The target is a type II toxin-antitoxin system RelE/ParE family toxin from Acidobacteriota.

Target sequence: MKKYKVILHPDAETDINSSFEWGSRAWGRENAKAWVRQIRQTIKNRLTSMPLGCPLAPENEELDIPVRQLIVGRYRILFIVEKGTVTILHLRGPYVPQLYSSEEAED

Starting nanobody, numbered sequentially along the chain: QVQLQESGGGLVQPGGSLRLSCAASGSVSEITGMGWYRQPPGKQREWVATIFRAGSTLYADSVKGRFAISRDNAKNTVYLQMNDLKPEDTAVYYCNAFSDGESSWGQGTQVTVSS

Predicted structure:
């Protein structure tokens, strides 16, 4: 079936890294590593084949392009689909249109 | 490997306009999107706008309606048209290009909005 190329925007990489640092403090480094592996694998498994099955993000009515979300546990993975490419924009909690910071940052 | 060269920064009065350019060279066929970030004095770098390969655009709320990102594919160049500039827009503006697992940054161009 149709396969999509999945790309992480640098901001999404930063969000994952920030969540890892928080998780390392909260659950220990090994559990946080396992979570990172799981989230990346889930992104690949779900968005390589069926990205258009994911619902639009709640704030989408104000945007020119459809931003979609994939929910994994407590996280929302925000992405767009263009032709055969999925671009992951952020990993975060409820969508906030003007912000892209990690929801799990505790500094 | 992608190299980025920004230009077009400068000093402008509030309400004025500037147009930034970012020319990409090197492995440009792999670029999935390009965009602009800025770092205000004493603050962290913040996202401004992105244009994706297929032409979709996204903007930070603080610049929506005032800034416009565009692209000339023949020149592998992205532009940021900045209108109605405010003192808060003062920053070093950085061009960014990304592909799968990689990101490239320009050296930055200074924009100063002051009376």
């Amino acid at each position: 079936m149709k396969k999509y190329k999945v790309i992480l925007h640098p901001d999404a990489e930063t969000d994952i890294n920030s969540s890892f640092e928080w998780g390392s403090r909260a659950w220990g480094r090994e559990n946080a590593k396992a979570w990172v592996r799981q989230i990346r694998q889930t992104i690949k498994n779900r968005l390589t084949s069926m990205p258009l099955g994911c619902p639009l993000a709640p704030e989408n009515e104000e945007l020119d392009i459809p931003v979609r979300q994939l929910i994994v546990g407590r996280y929302r993975i925000l992405f767009i689909v263009e032709k055969g490419t999925v671009t992951i924009l952020h990993l975060r909690g409820p969508y906030v249109p003007q912000l892209y910071s990690s929801e799990e940052a505790e500094d | 490997q992608v190299q980025l060269q920004e230009s077009g920064g400068g000093l402008v009065q509030p309400g004025g306009s500037l147009r930034l350019s970012c020319a990409a060279s090197g492995s440009v066929s792999e670029i999935t999107g390009m965009g602009w970030y800025r770092q205000p004095p004493g603050k962290q770098r913040e996202w401004v706008a992105t244009i994706f390969r297929a032409g979709s655009t996204l903007y930070a709320d603080s610049v929506k309606g005032r800034f416009a990102i565009s692209r000339d594919n023949a020149k592998n160049t992205v532009y940021l048209q900045m209108n109605d500039l405010k003192p808060e827009d003062t920053a070093v503006y950085y061009c960014n290009a990304f592909s799968d697992g990689e990101s490239s940054w320009g050296q930055g161009t200074q924009v100063t909005v002051s009376s």

All structures and changes in binding described here are computational predictions, not experimental observations.

## Variant 1: F52Y and S56R

The first variant combined F52Y and S56R in CDR2, and it ranked worse than the starting nanobody. The binder's Phe52 had rested against target Ile80, Glu82, Thr87 and Leu89, while its Ser56 touched target Ile65 and hydrogen-bonded to Glu82. The model could not place the variant reliably, and neither swap could be blamed alone. The start remained the parent sequence.

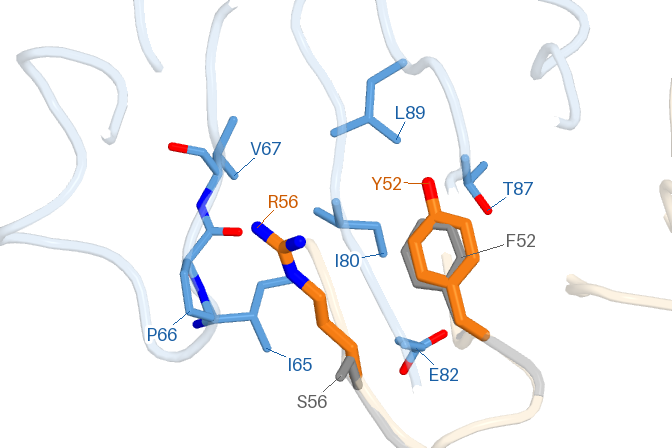
F52Y and S56R laid onto the parent's pose near target Ile65, Ile80, Glu82 and Leu89, with old side chains gray, new ones orange and target residues blue. Each close-up shows one of several predicted models, with close polar atoms joined by dashes; the text goes by what most predictions agree on, which may be fewer bonds.

## Variant 2: L58F and S99V

Predicted affinity was lower with L58F in CDR2 and S99V in CDR3. In the parent sequence, Leu58 made hydrophobic contact with target Ile65 and Leu89, whereas Ser99 only grazed target Ile7 and Leu8. No dependable binding arrangement emerged to show what the new side chains did.

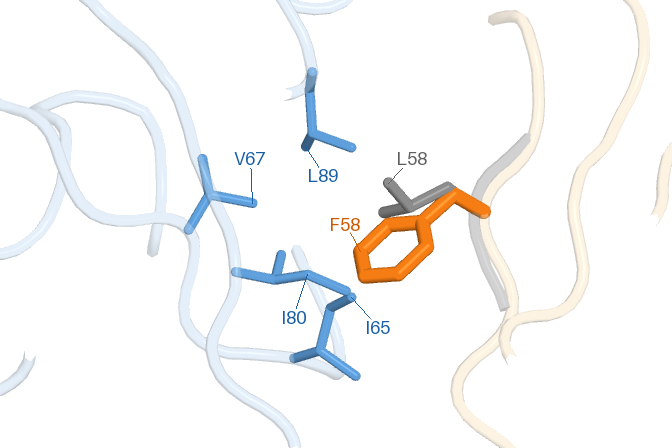
L58F laid onto the parent's pose, beside target Ile65, Val67, Ile80 and Leu89.

## Variant 3: A54G

With A54G in CDR2, the modelled interface improved greatly. Alanine had leaned against target Glu82 and Lys83; glycine instead made a backbone hydrogen bond to Glu82. Removing the methyl group probably let the loop adopt a shape better suited to that carboxylate. Elsewhere, binder Thr50 gained a hydrogen bond to target His9, and binder Ser103 eased away from target Pro10. This became the parent sequence.

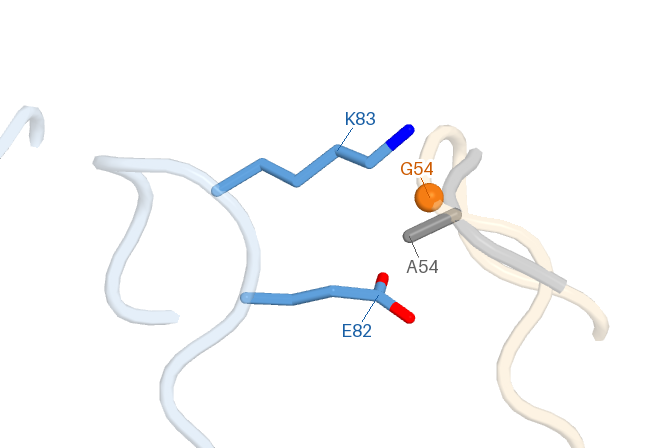
A54G beside target Glu82 and Lys83.

## Variant 4: T57I

The CDR2 swap T57I ranked better and was carried forward. Threonine and isoleucine both merely brushed target Ile65, so direct contact explained little. Nearby, however, the backbone of binder Gly55 gained a hydrogen bond to target Glu82, suggesting that isoleucine may have helped by influencing the loop's shape.

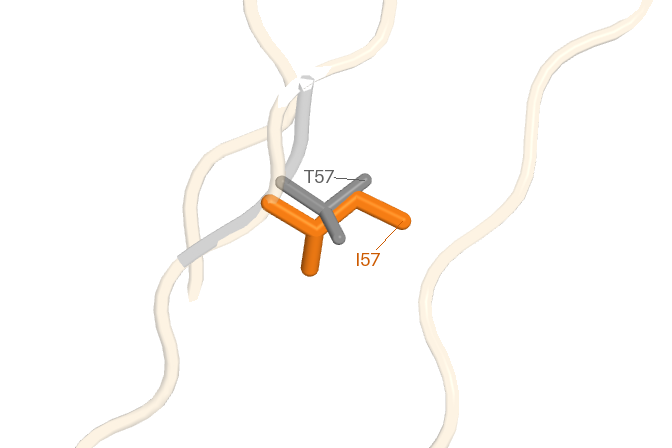
T57I, with no target residue close enough to be drawn.

## Variant 5: G55T and S103F

Pairing G55T in CDR2 with S103F in CDR3 made the nanobody far less likely to bind, by the model. The parent's Gly55 bonded to target Glu82 through its backbone, and its Ser103 only skimmed target Pro10. Threonine may have strained the turn, or phenylalanine may have been too bulky, but the predicted complex was too uncertain to tell.

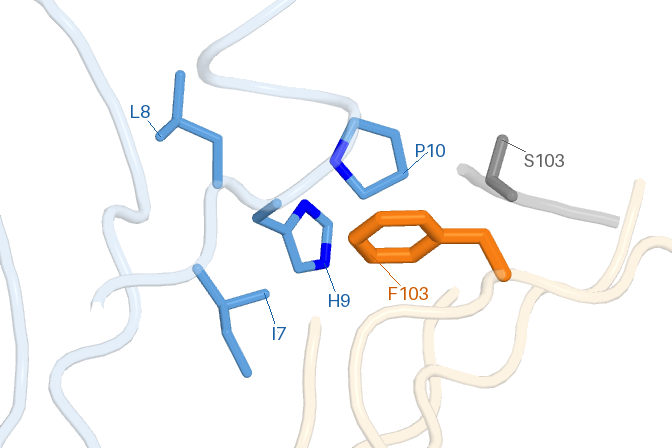
S103F near target Ile7, Leu8, His9 and Pro10.

## Variant 6: T32Q and L58Y

T32Q in CDR1 and L58Y in CDR2 together ranked far worse than the parent sequence. Binder Thr32 had sat against target Ile7, and binder Leu58 against target Ile65 and Leu89. Both swaps brought larger side chains with polar ends to hydrophobic contacts, a plausible mismatch, although the model found no trustworthy placement to support that reading.

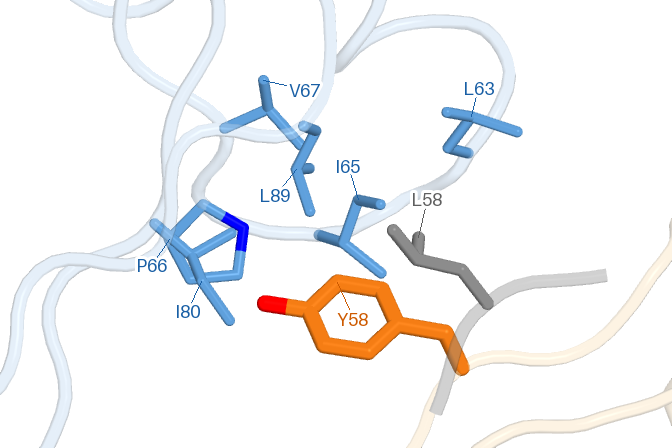
L58Y among target Leu63, Ile65, Val67, Ile80 and Leu89.

## Variant 7: T32E

The single CDR1 swap T32E gave much lower predicted affinity. Glutamate kept the contact with target Ile7 and added a salt bridge to target Lys5, but the nanobody shifted on the toxin. Its Tyr37 no longer pressed against target Asp11, and its Thr50 and Phe52 lost their contacts with target His9. Those losses apparently outweighed the new charge pair.

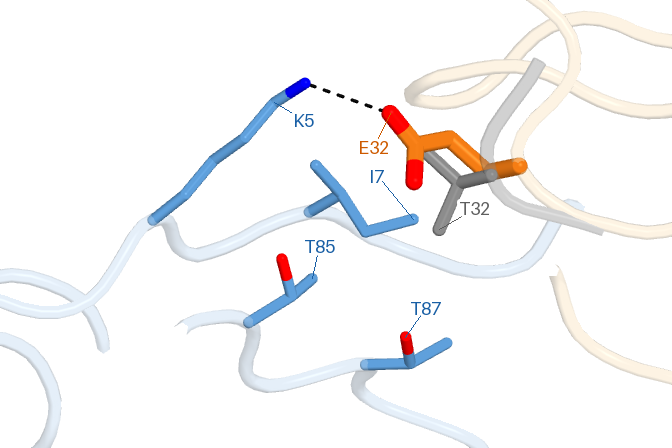
T32E near target Lys5, Ile7, Thr85 and Thr87.

## Variant 8: T32E and E102G

When T32E came with E102G in CDR3, predicted affinity was higher than for the parent sequence, and both swaps were kept. Binder Glu32 again lay against target Ile7 and paired with target Lys5, this time without the losses elsewhere.

Neither glutamate nor glycine at binder position 102 touched the target consistently, yet E102G was the only difference from the previous variant. Its benefit was presumably indirect, perhaps through a more flexible CDR3 or the removal of a negative charge. It was never tested without T32E.

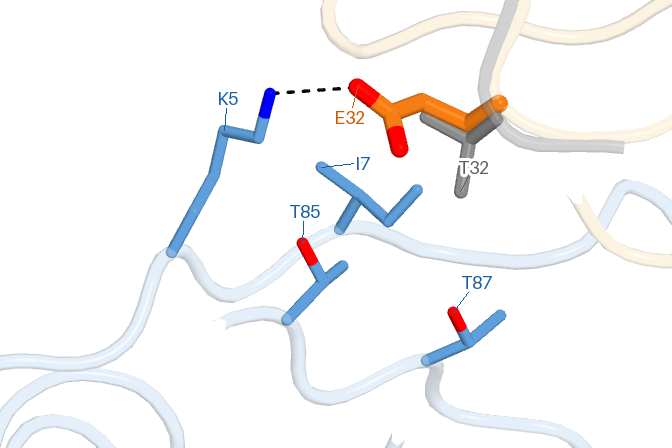
T32E in the double variant, with target Lys5, Ile7, Thr85 and Thr87.

## Variant 9: F52Y

On its own, F52Y ranked far worse than the new parent sequence. Phe52 in CDR2 had nestled among target His9, Ile80, Thr87 and Leu89, and with tyrosine the model could not settle on a binding mode. Tyrosine adds only a hydroxyl, but this largely nonpolar patch may offer that group neither room nor a well-placed partner.

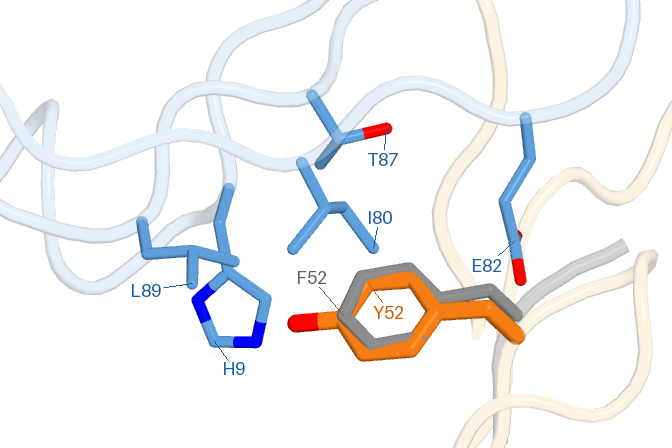
F52Y among target His9, Ile80, Glu82, Thr87 and Leu89.

## Variant 10: I57T

Restoring threonine in CDR2 with I57T made the modelled interface deteriorate. The position stayed peripheral: isoleucine had grazed target Ile65, and threonine grazed target Asp64 and Ile65. Binder Phe52, however, lost contact with target His9, which again suggested an indirect role for isoleucine in positioning CDR2.

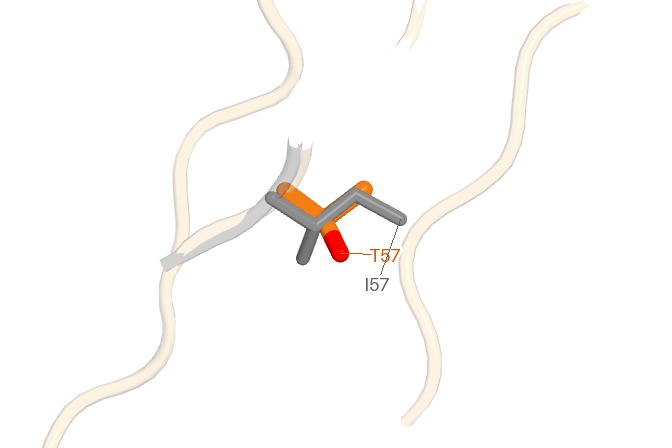
I57T, with no target residue near enough to appear.

## Variant 11: E32T and F52Y

The combination of E32T and F52Y was far less likely to bind, by the model. It removed the CDR1 carboxylate that paired with target Lys5 and added a hydroxyl to the CDR2 ring facing target Ile80 and Leu89. The resulting complex was too uncertain to interpret. F52Y had been very costly alone, so this result said little about E32T.

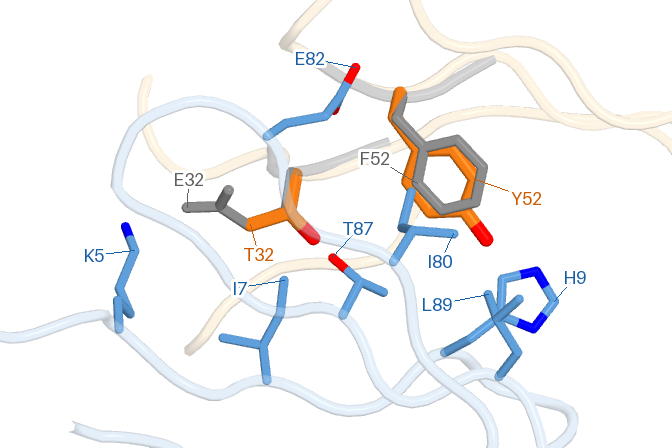
F52Y and E32T laid onto the parent's pose, near target Lys5, Ile7, His9, Ile80 and Leu89.

## Variant 12: T50I

Predicted affinity was far lower after T50I in CDR2. Isoleucine still touched target His9 but could not make threonine's hydrogen bond to it. Binder Phe52 also lost contact with that histidine, and binder Leu58 with target Leu89, while binder Ser103 settled against target Pro10. A small polar residue seemed to suit this spot, engaging the histidine without disturbing its neighbours.

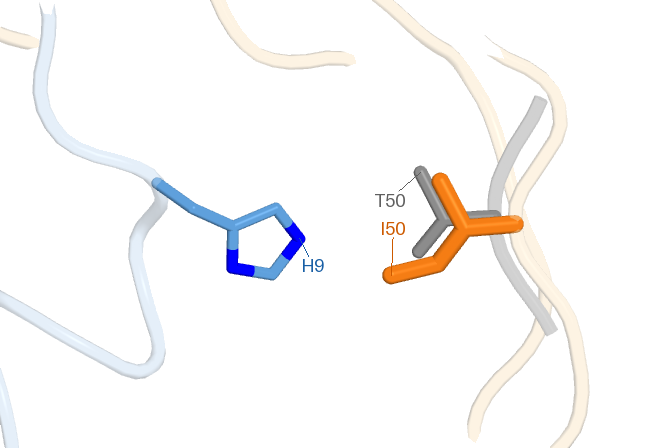
T50I beside target His9.

## Variant 13: G54L and S56A

With G54L and S56A, both in CDR2, the modelled interface deteriorated sharply. Binder Leu54 lay against target Glu82 and Lys83 but lacked glycine's backbone hydrogen bond. Binder Ala56 kept its contacts with target Ile65 and Glu82, including the backbone bond, but lost the one made by serine's hydroxyl.

Binder Phe52 gained contact with target Glu82, and binder Arg53 hydrogen-bonded to target Thr85, but these did not compensate. Poorer hydrogen bonding around the target's carboxylate was the likely cost, and either swap could have contributed.

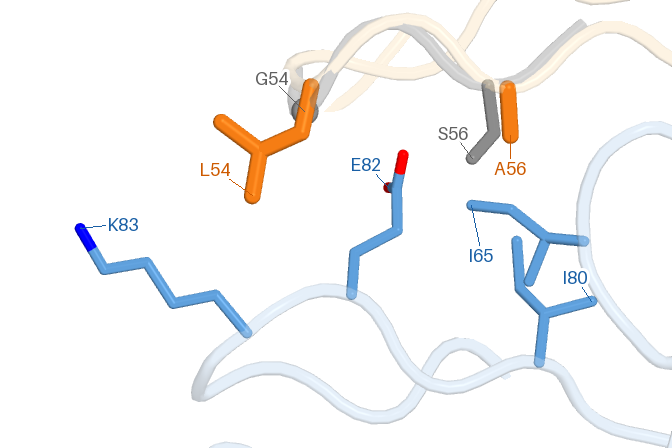
G54L and S56A near target Ile65, Ile80, Glu82 and Lys83.

## Variant 14: L58F

Tested alone, the CDR2 swap L58F ranked far worse. The ring met target Ile80 instead of Ile65 and Leu89, and the nanobody moved. Contacts were lost between binder Tyr37 and target Asp11, binder Ser56 and target Ile65, and binder Phe98 and target Thr87. Since leucine and phenylalanine are both hydrophobic, size and shape probably made the difference.

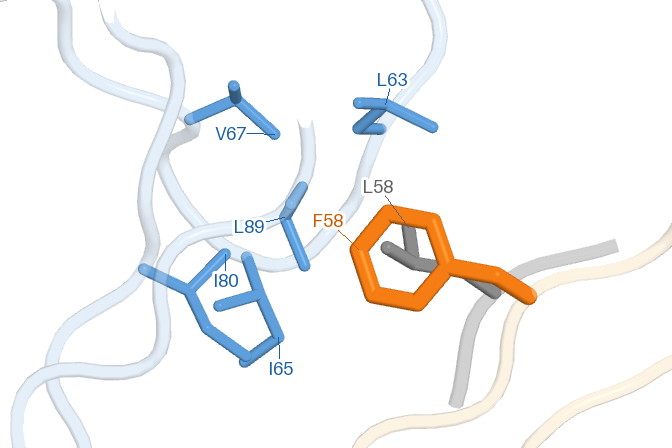
L58F among target Leu63, Ile65, Val67, Ile80 and Leu89.

## Variant 15: T50W

T50W in CDR2 left the design much less likely to bind, by the model. Tryptophan preserved a hydrogen bond to target His9 and spread across both His9 and Leu89. As with isoleucine, though, binder Phe52 lost target His9 and binder Leu58 lost target Leu89. Keeping the hydrogen bond was not enough, probably because the larger side chain displaced its neighbours.

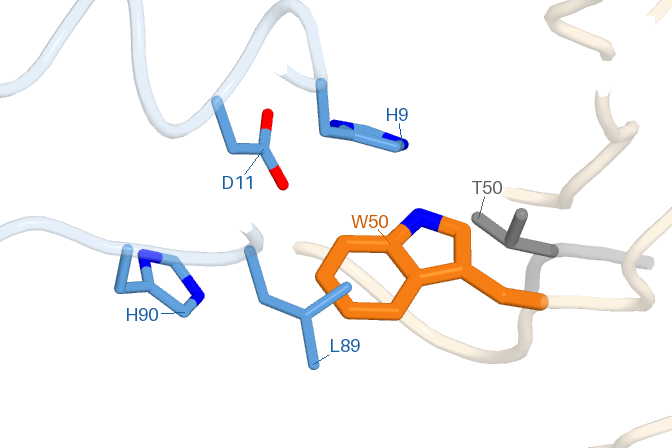
T50W beside target His9, Asp11, Leu89 and His90.

## Variant 16: G54A and L58F

Combining G54A and L58F in CDR2 gave far lower predicted affinity. Alanine traded the backbone hydrogen bond to target Glu82 for simple contact with Glu82 and Lys83. Phenylalanine faced target Leu63, Val67 and Ile80 rather than Ile65 and Leu89. In CDR3, Asp100 reached target Lys5, while Phe98 lost target Thr87. The earlier single swaps at these positions suggested that both changes were unfavorable.

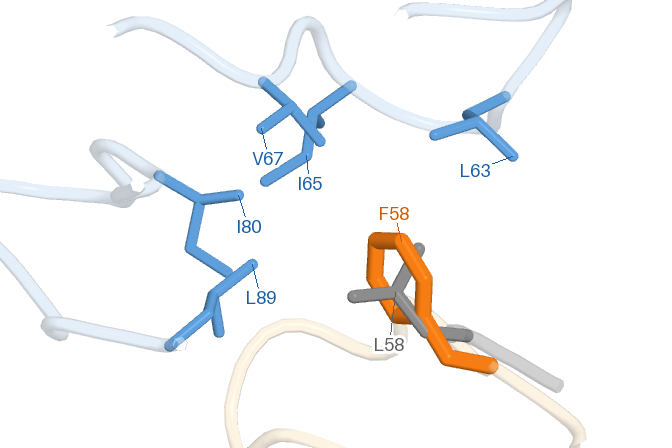
L58F in the double variant, with target Leu63, Ile65, Val67, Ile80 and Leu89.

## Variant 17: F98Q

The CDR3 swap F98Q ranked far worse than the parent sequence. Phenylalanine had covered target Ile7, His9, Pro10 and Thr87, and with glutamine no reliable complex was predicted. A flexible, polar amide was probably a poor substitute for that broad aromatic surface.

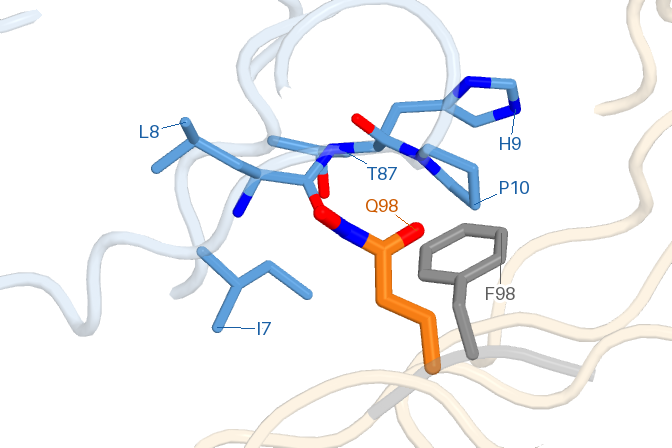
F98Q near target Ile7, Leu8, His9, Pro10 and Thr87.

## The best design and what the predictions favor

Variant 8 was the best overall. It carried T32E, A54G, T57I and E102G, ranked far better than the start, and had a confidently predicted interface.

Final sequence: QVQLQESGGGLVQPGGSLRLSCAASGSVSEIEGMGWYRQPPGKQREWVATIFRGGSILYADSVKGRFAISRDNAKNTVYLQMNDLKPEDTAVYYCNAFSDGGSSWGQGTQVTVSS

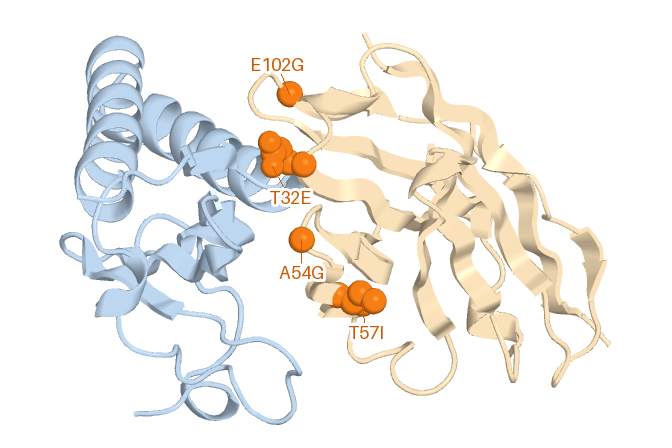
The whole final complex, with the target pale blue, the binder pale orange and the side chains that differ from the start as orange spheres.

The predictions favor a closely fitted hydrophobic centre: binder Phe52 against target His9, Ile80, Thr87 and Leu89; binder Leu58 against target Ile65 and Leu89; and binder Phe98 across target Ile7, His9, Pro10 and Thr87. They argue against an added hydroxyl at position 52, an aromatic ring at 58 and glutamine at 98.

Around that centre, they favor small residues that hydrogen-bond. Binder Gly54, Gly55 and Ser56 hold target Glu82, and binder Thr50 engages target His9; every variant that enlarged one of them ranked worse. Framework Tyr37, which bonds to target Asp11, and CDR3 Asp100, which touches target Ile7, were never varied.

At the edges, the model prefers isoleucine at binder position 57, and a glutamate at 32 to pair with target Lys5, provided binder Gly102 comes with it. Above all, the predictions favor adding a contact only when the existing ones around target His9, Glu82 and Leu89 stay in place.